Engineer: The target is a nucleotide pyrophosphohydrolase from Planctomycetota, or possibly one domain of it: MSEKIKRGQRVPVPLLRGQYKLIVQHALADDHRFGQAVLSGGRQQIDVTLAELEDLLGCIVTAANDCHDGELEYALDALYDRLDGILYSYDEMD

The starting design is a 90-residue minibinder: MSLVALLINMLSKKNNRKNGKFILRIRRRIAFIWERRGKEYLEALVEEAAEEAEEEGESEETIEKLERLKELAEEGDIDGFVDLIEEALQ

Folding the sequences together gives this model.
């Protein structure tokens, strides 16, 4: 069941260990100001609009597609699948 | 990377990756847009990509492919839409 949200509303995206680093490295997040919280265990959460999440998916899928390192590709694939699942769980009311 | 930019990159052969996982992910995104927004939204998105491709000086071949994608979206032919993208990546 998808959760309805307004366009421009930020949604929480909890990340697993190492996933924030991948976002920074592959999605050019140094100029982005994501809403952030550090969860226990050193894991982070970002708060993003669906448009920002779609942009992240585009960056991550491209990085995974261009990658020649199997361990890195596996990590990027896992990140992609997590972000994609979160995106699919929301539906914009507009 | 916006879907508009992604479409242009895939059709311009700037990305040579052709693995099935990449294609399945593109199919899922296109199907998602189709299901949630409808064919007119997908058509408009492709039209935006064609306009941006012209502004950026992309080849006529790339622009023709974008126009063909628009026709496929108008017909509701999601499989043909993704198949054209997959062919362009070869």
């Amino acid at each position: 069941m998808s959760e309805k949200i307004k366009r421009g509303q930020r949604v929480p995206v909890p990340l697993l260990r190492g996933q924030y680093k991948l976002i920074v490295q592959h999605a050019l997040a140094d100029d982005h100001r994501f809403g952030q919280a550090v969860l226990s265990g050193g894991r982070q959460q970002i708060d993003v609009t669906l448009a920002e999440l779609e942009d992240l998916l585009g960056c991550i899928v491209t990085a995974a597609n261009d990658c020649h390192d199997g361990e890195l590709e596996y990590a990027l694939d896992a990140l992609y699948d997590r972000l994609d699942g979160i995106l699919y769980s929301y539906d914009e009311m507009d | 990377m916006s879907l508009v930019a992604l479409l242009i990159n895939m059709l311009s052969k700037k990305n040579n990756r052709k693995n099935g996982k990449f294609i399945l992910r593109i199919r899922r995104r296109i199907a998602f847009i189709w299901e949630r927004r409808g064919k007119e939204y997908l058509e408009a998105l492709v039209e935006e990509a064609a306009e941006e491709a012209e502004e950026e000086g992309e080849s006529e071949e790339t622009i023709e492919k974008l126009e063909r994608l628009k026709e496929l979206a108008e017909e509701g032919d999601i499989d043909g839409f993704v198949d054209l993208i997959e062919e362009a990546l070869q």

Where do they meet?

Analyst: The structures are computed, as is every verdict on binding drawn from them; nothing is measured. The site is mostly helical and rich in acidic residues. The binder's second helix lies along it, with K21, R25, R28 and R36 forming salt bridges to target D77, D81, D84 and D91. Binder F22 rests against target V61 and N65, and binder F32 against target Y88. At the binder's tip, M1 covers target G58 and C59 and makes a backbone hydrogen bond with D55. This design is the initial baseline.

Engineer: What happens with R17K and F22M together?

Analyst: Predicted affinity is much lower. Originally, binder R17 grazes target N65 from a loop, while F22 lies against V61 and N65. The candidate has no reliable docked arrangement, and this pair alone cannot show which edit is responsible.

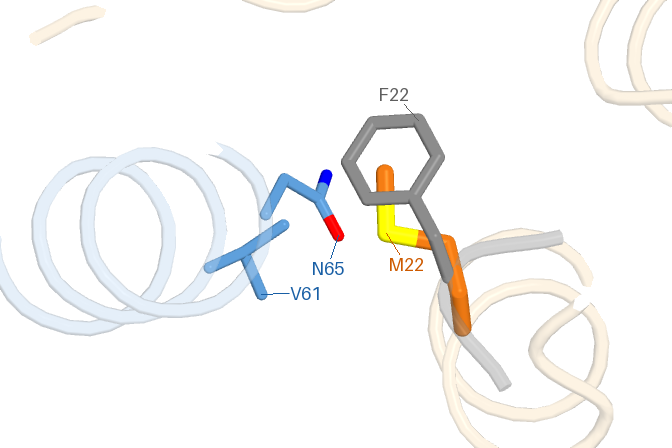
F22M beside target V61 and N65, with the old side chain gray, the new one orange and target residues blue. Throughout, dashed lines are the polar contacts of just the one model drawn; a bond that most other predictions lack is treated as absent in the text.

Engineer: And F22M by itself?

Analyst: It is predicted to diminish binding sharply, again leaving the binder without a dependable placement. Methionine is hydrophobic too, but flexible, so I infer that a rigid, flat ring suits the surface at target V61 and N65 better.

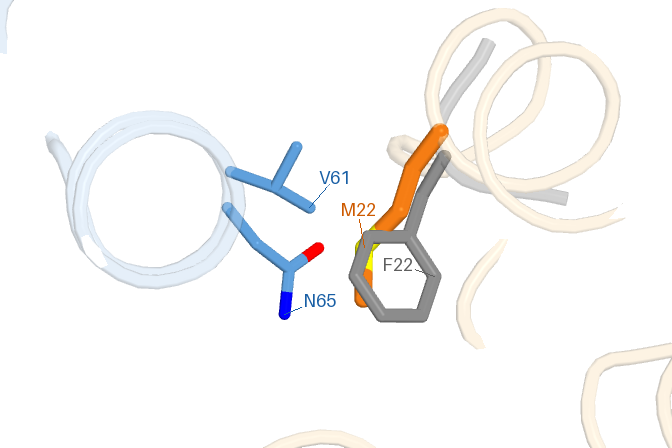
F22M with target V61 and N65.

Engineer: How about L6F in the first helix with K21F in the second?

Analyst: That is a far poorer predicted binder. In the baseline, binder L6 just brushes target T62, and K21 pairs with target D77. No convincing complex emerges with the two rings. Added bulk or lost charge could be the cause, but they change together.

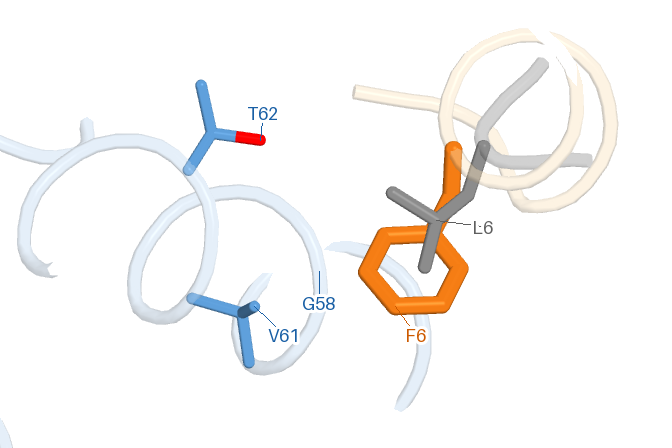
L6F near target G58, V61 and T62.

Engineer: What does L3M with R17K do?

Analyst: The pair is predicted to boost binding greatly, and it becomes the baseline. Binder position 3, in the first helix, has no consistent target contact with either side chain. Position 17 goes from grazing target N65 to hydrogen bonding with it through the binder's backbone. Lysine may let the loop settle closer, though neither edit is isolated.

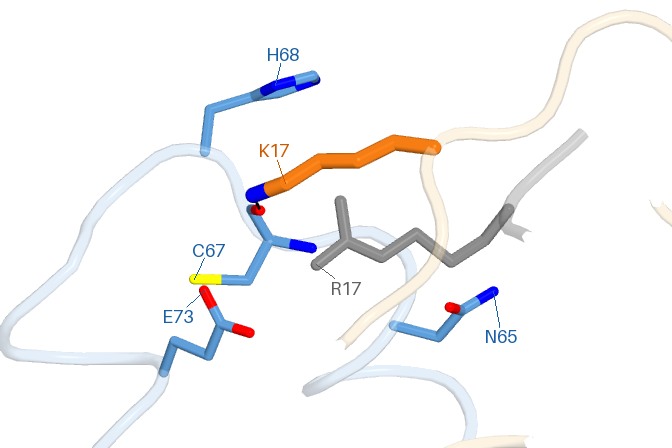
R17K with target N65, C67, H68 and E73.

Engineer: From that baseline, what about R29L in the second helix?

Analyst: Predicted affinity falls a long way. Binder R29 only skims target E54 and Y80, whereas leucine nestles against target L57. However, hydrogen bonds from binder M1 to target D55 and from binder R36 to the backbone of target Y88 disappear. Arginine may suit these acidic surroundings even without close contact.

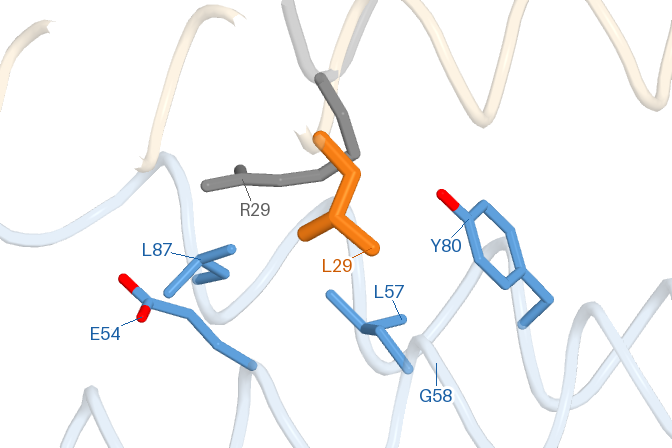
R29L among target E54, L57, G58, Y80 and L87.

Engineer: And N9H, in the first helix?

Analyst: Predicted affinity is essentially unchanged, so the baseline stays. Binder N9 has no lasting contact, and histidine only just reaches target T62, apparently too lightly to matter.

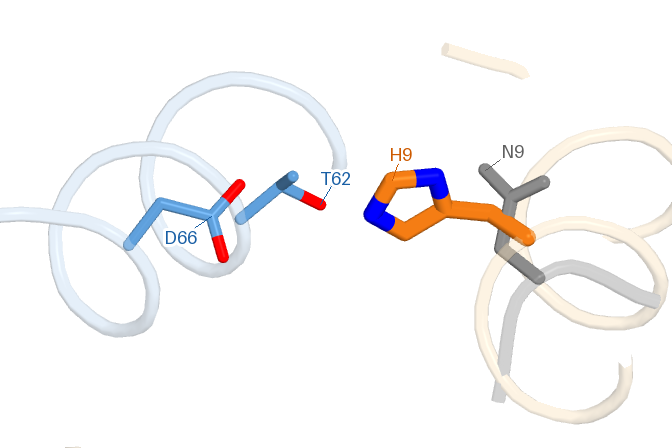
N9H near target T62 and D66.

Engineer: Suppose F22M and R29L are combined.

Analyst: The candidate is a poorer predicted binder. Binder M22 keeps the ring's contacts with target V61 and N65, and L29 meets target E54 and L57. Binder S2 gains contact with target D55, and F32 and I33 with E54. But binder M1 loses its hold on D55 and G58, and R25 its bond to the backbone of target D77. The contacts don't explain why the drop is smaller than with R29L alone.

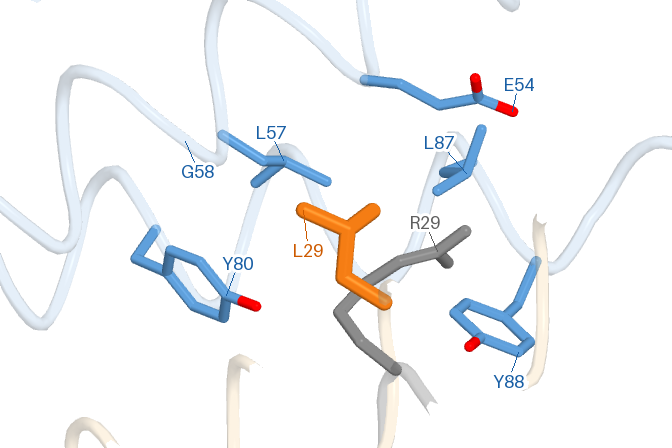
R29L with target E54, L57, Y80 and Y88.

Engineer: What about M1S and S2G at the binder's tip?

Analyst: They are predicted to diminish binding. Binder M1 covers target G58, C59 and T62 and bonds to D55, while serine merely brushes target D30 and D55. Binder G2 picks up a backbone bond to D55, L6 meets target V61, and R29 pairs with target D84, but R36 loses its bond to target Y88. Serine probably covers too little surface, although the glycine may also contribute.

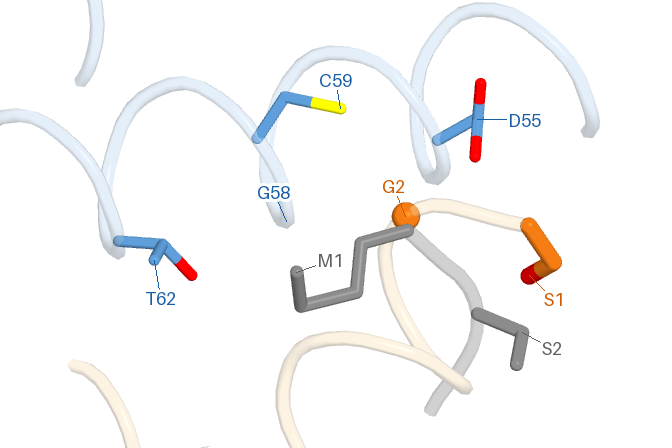
M1S and S2G beside target D55, G58, C59 and T62.

Engineer: How does K18R fare, in the loop before the second helix?

Analyst: It is a better predicted binder and is carried forward as the baseline. Binder K18 hardly reaches target N65. Arginine makes a backbone hydrogen bond to N65, and both bonds to and lies against target H68. The charge is the same, so the likely advantage is arginine's broad, flat end, which offers more surface and more hydrogen bond donors.

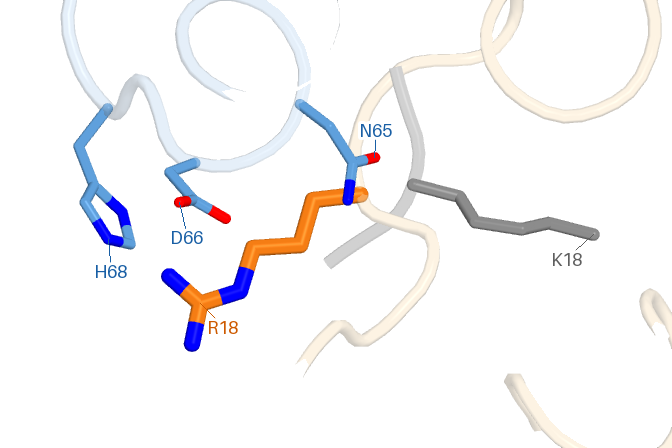
K18R with target N65, D66 and H68.

Engineer: On that baseline, what do M1S and R29L give?

Analyst: Predicted affinity is far lower. Binder S1 gives up methionine's contact with target G58 and its bond to D55. L29 leans on target L57, replacing arginine's light touches on E54, L57, G58 and Y80. The binder shifts, its N19 loses target N65 and E73, and its R37 comes near target R7, where like charges may repel.

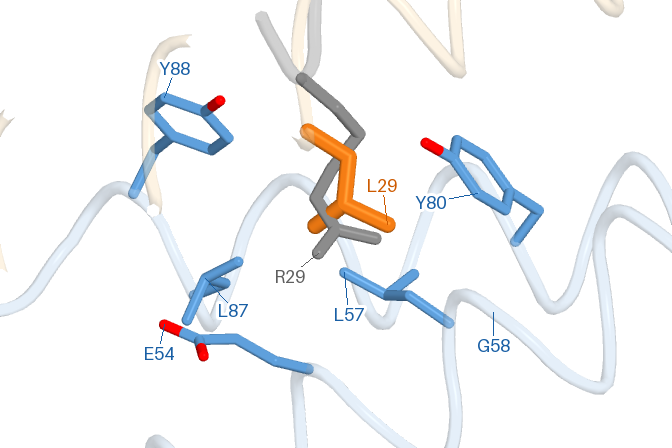
R29L beside target E54, L57, G58 and Y80.

Engineer: And S2G paired with F22M?

Analyst: This is a much poorer predicted binder, with no trustworthy docking. In the baseline, binder S2 skims target D55 and F22 sits on target V61 and N65. F22M alone has the same effect on the starting design, so this says little about glycine.

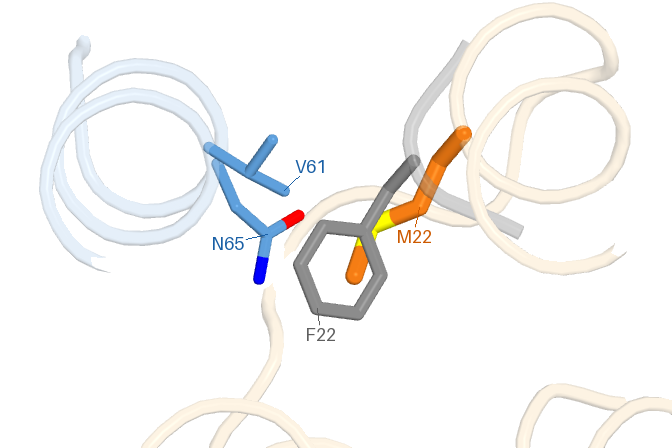
F22M next to target V61 and N65.

Engineer: What about N9H with F32Y, which sits in the second helix?

Analyst: Predicted affinity is lower. Binder H9 grazes target T62 and D66. Y32 retains phenylalanine's contacts with target L87 and Y88 and adds E54, while binder R29 settles on target L57. Yet binder M1 leaves target G58, and N19 leaves target N65. Since N9H is neutral on an earlier baseline, I suspect the tyrosine.

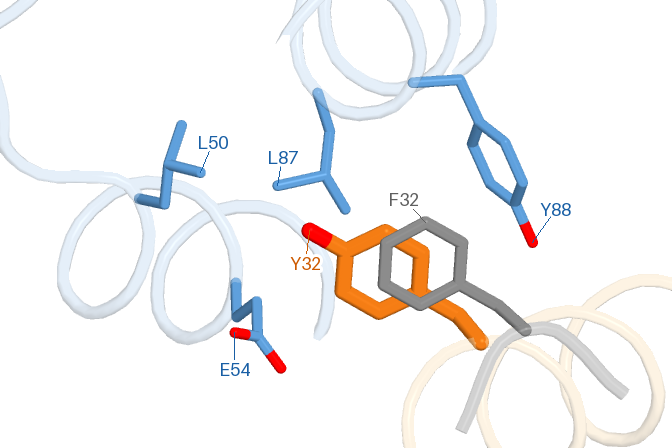
F32Y among target L50, E54, L87 and Y88.

Engineer: What if F22M comes with I26T, one helical turn along?

Analyst: The combination is predicted to diminish binding. Binder M22 keeps target N65 but loses V61. T26 touches both faintly, where isoleucine has no regular contact. The binder moves, with its S2 bonding to target D55 in place of M1. Binder M1 also leaves target G58, and N19 loses its backbone bond to N65. Threonine does not appear to make up for the ring.

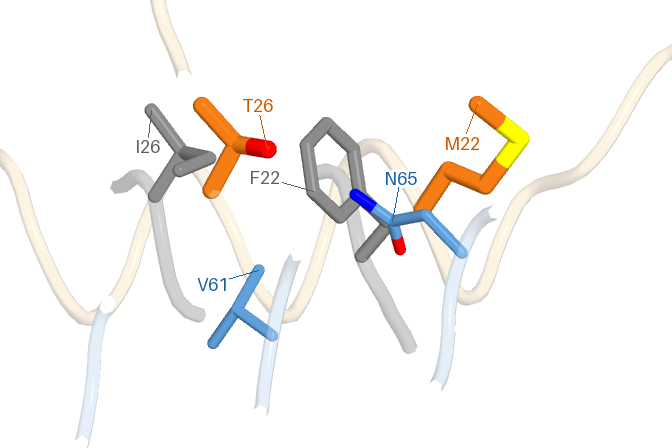
F22M and I26T with target V61 and N65.

Engineer: And L6M alone?

Analyst: Predicted affinity drops steeply, and the model finds no secure placement. Binder L6 makes only glancing contact with target V61 and T62, so the contacts don't account for this. Leucine's shape may help position the binder's helices.

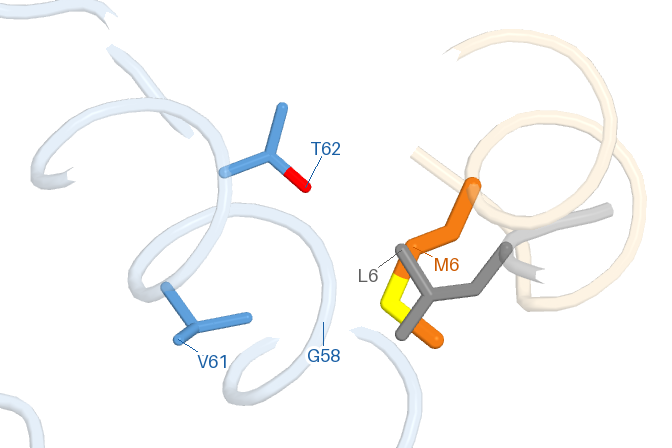
L6M near target G58, V61 and T62.

Engineer: What do R36Q and R37Y do, late in the second helix?

Analyst: They are predicted to diminish binding greatly. Binder R36 pairs with target D91 and bonds to the backbone of Y88 and Y90, while R37 pairs with target E54. Both replacements bond to target E92 instead, and the tyrosine also meets target R7. Binder R29 gains target L57 and Y80, but M1 and N19 lose backbone bonds. Neutral side chains probably compensate poorly for the salt bridges, though I cannot divide the cost between them.

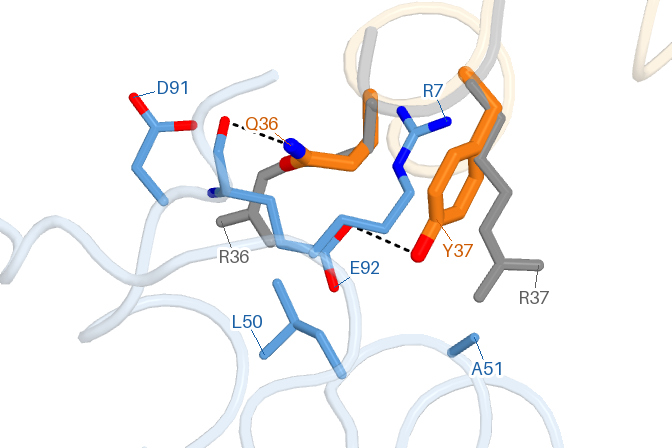
R36Q and R37Y near target R7, D91 and E92, with the old binder laid onto the new pose.

Engineer: How do F22M and R29L fare on the baseline that carries R18?

Analyst: Here they make a far poorer predicted binder. Binder M22 still meets target V61 and N65, L29 meets E54 and L57, and R37 gains target A51. Binder M1 lets go of target D55 and G58, and N19 no longer rests on N65. Local contacts evidently can survive while more distant ones loosen.

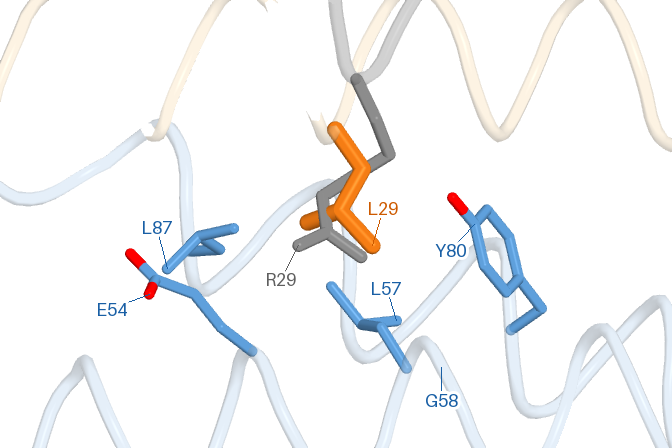
R29L with target E54, L57, G58 and Y80.

Engineer: What about F32Y without N9H?

Analyst: Predicted affinity is much lower. Either ring lies against target L87 and Y88, but with tyrosine, binder N19 loses its bond and contact with target N65. The added hydroxyl may sit awkwardly at this hydrophobic patch and nudge the binder. Why the drop is milder alongside N9H is unclear.

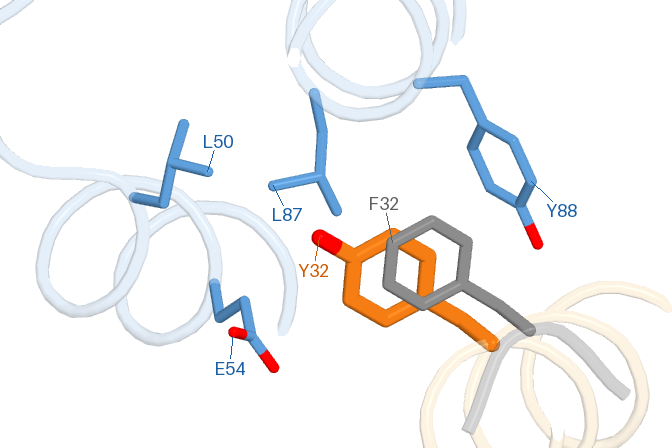
F32Y beside target L50, E54, L87 and Y88.

Engineer: And R29L alone on this baseline?

Analyst: It is predicted to diminish binding heavily. Leucine presses on target E54 and L57, which arginine only skims, and the binder shifts. Binder K17 gains a salt bridge to target E73, S2 meets D55, and F32 meets E54. Meanwhile, binder M1 loses target D55 and G58, and N19 loses its backbone bond to N65. The closer local fit seems to cost the overall alignment.

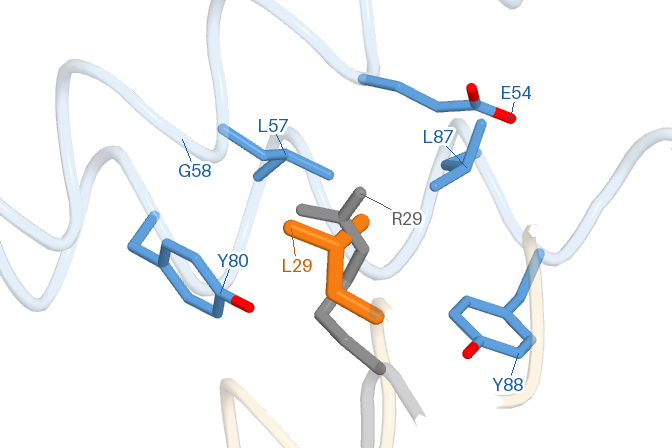
R29L among target E54, L57, Y80, L87 and Y88.

Engineer: Which design comes out best overall?

Analyst: The one carrying L3M, R17K and K18R. Its predicted affinity is far higher than at the start, and its interface is modelled with confidence.

Its sequence is: MSMVALLINMLSKKNNKRNGKFILRIRRRIAFIWERRGKEYLEALVEEAAEEAEEEGESEETIEKLERLKELAEEGDIDGFVDLIEEALQ

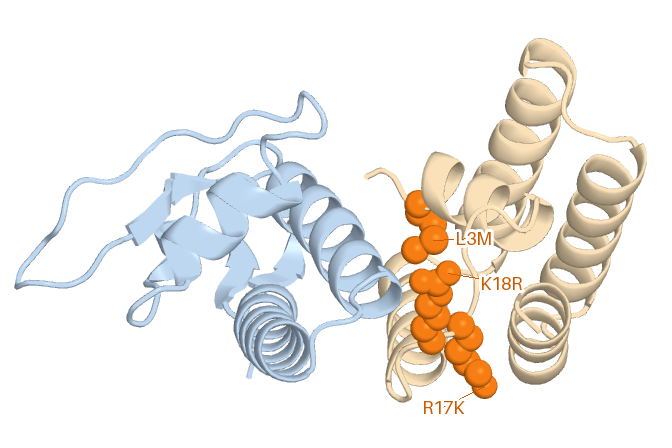
The whole final complex, with the target pale blue, the binder pale orange and side chains that differ from the start as orange spheres.

Engineer: So what does this target want from a binder?

Analyst: The predictions favor a positively charged helix along its acidic surface. Binder R25 pairs with target D77 and D81, R28 with D84, R36 with D91, and R37 with E54, although none of these arginines is varied alone. Phenylalanine is preferred at binder position 22, against target V61 and N65, and at 32, against L87 and Y88.

They also favor a loop that holds target N65 through the backbones of binder N16, R18 and N19, with arginine at 18 reaching target H68 and asparagine at 19 bonding to E73 and D77. At the tip, binder M1 holds target D55 and G58.

The edits to avoid, by these predictions, are methionine at binder position 6 or 22, leucine at 29 and tyrosine at 32, and probably shrinking M1 or neutralizing R36 and R37 together. Binder L6 and R29 are worth keeping despite their light contacts, and a new local contact tends not to pay when the tip or loop loses its hold.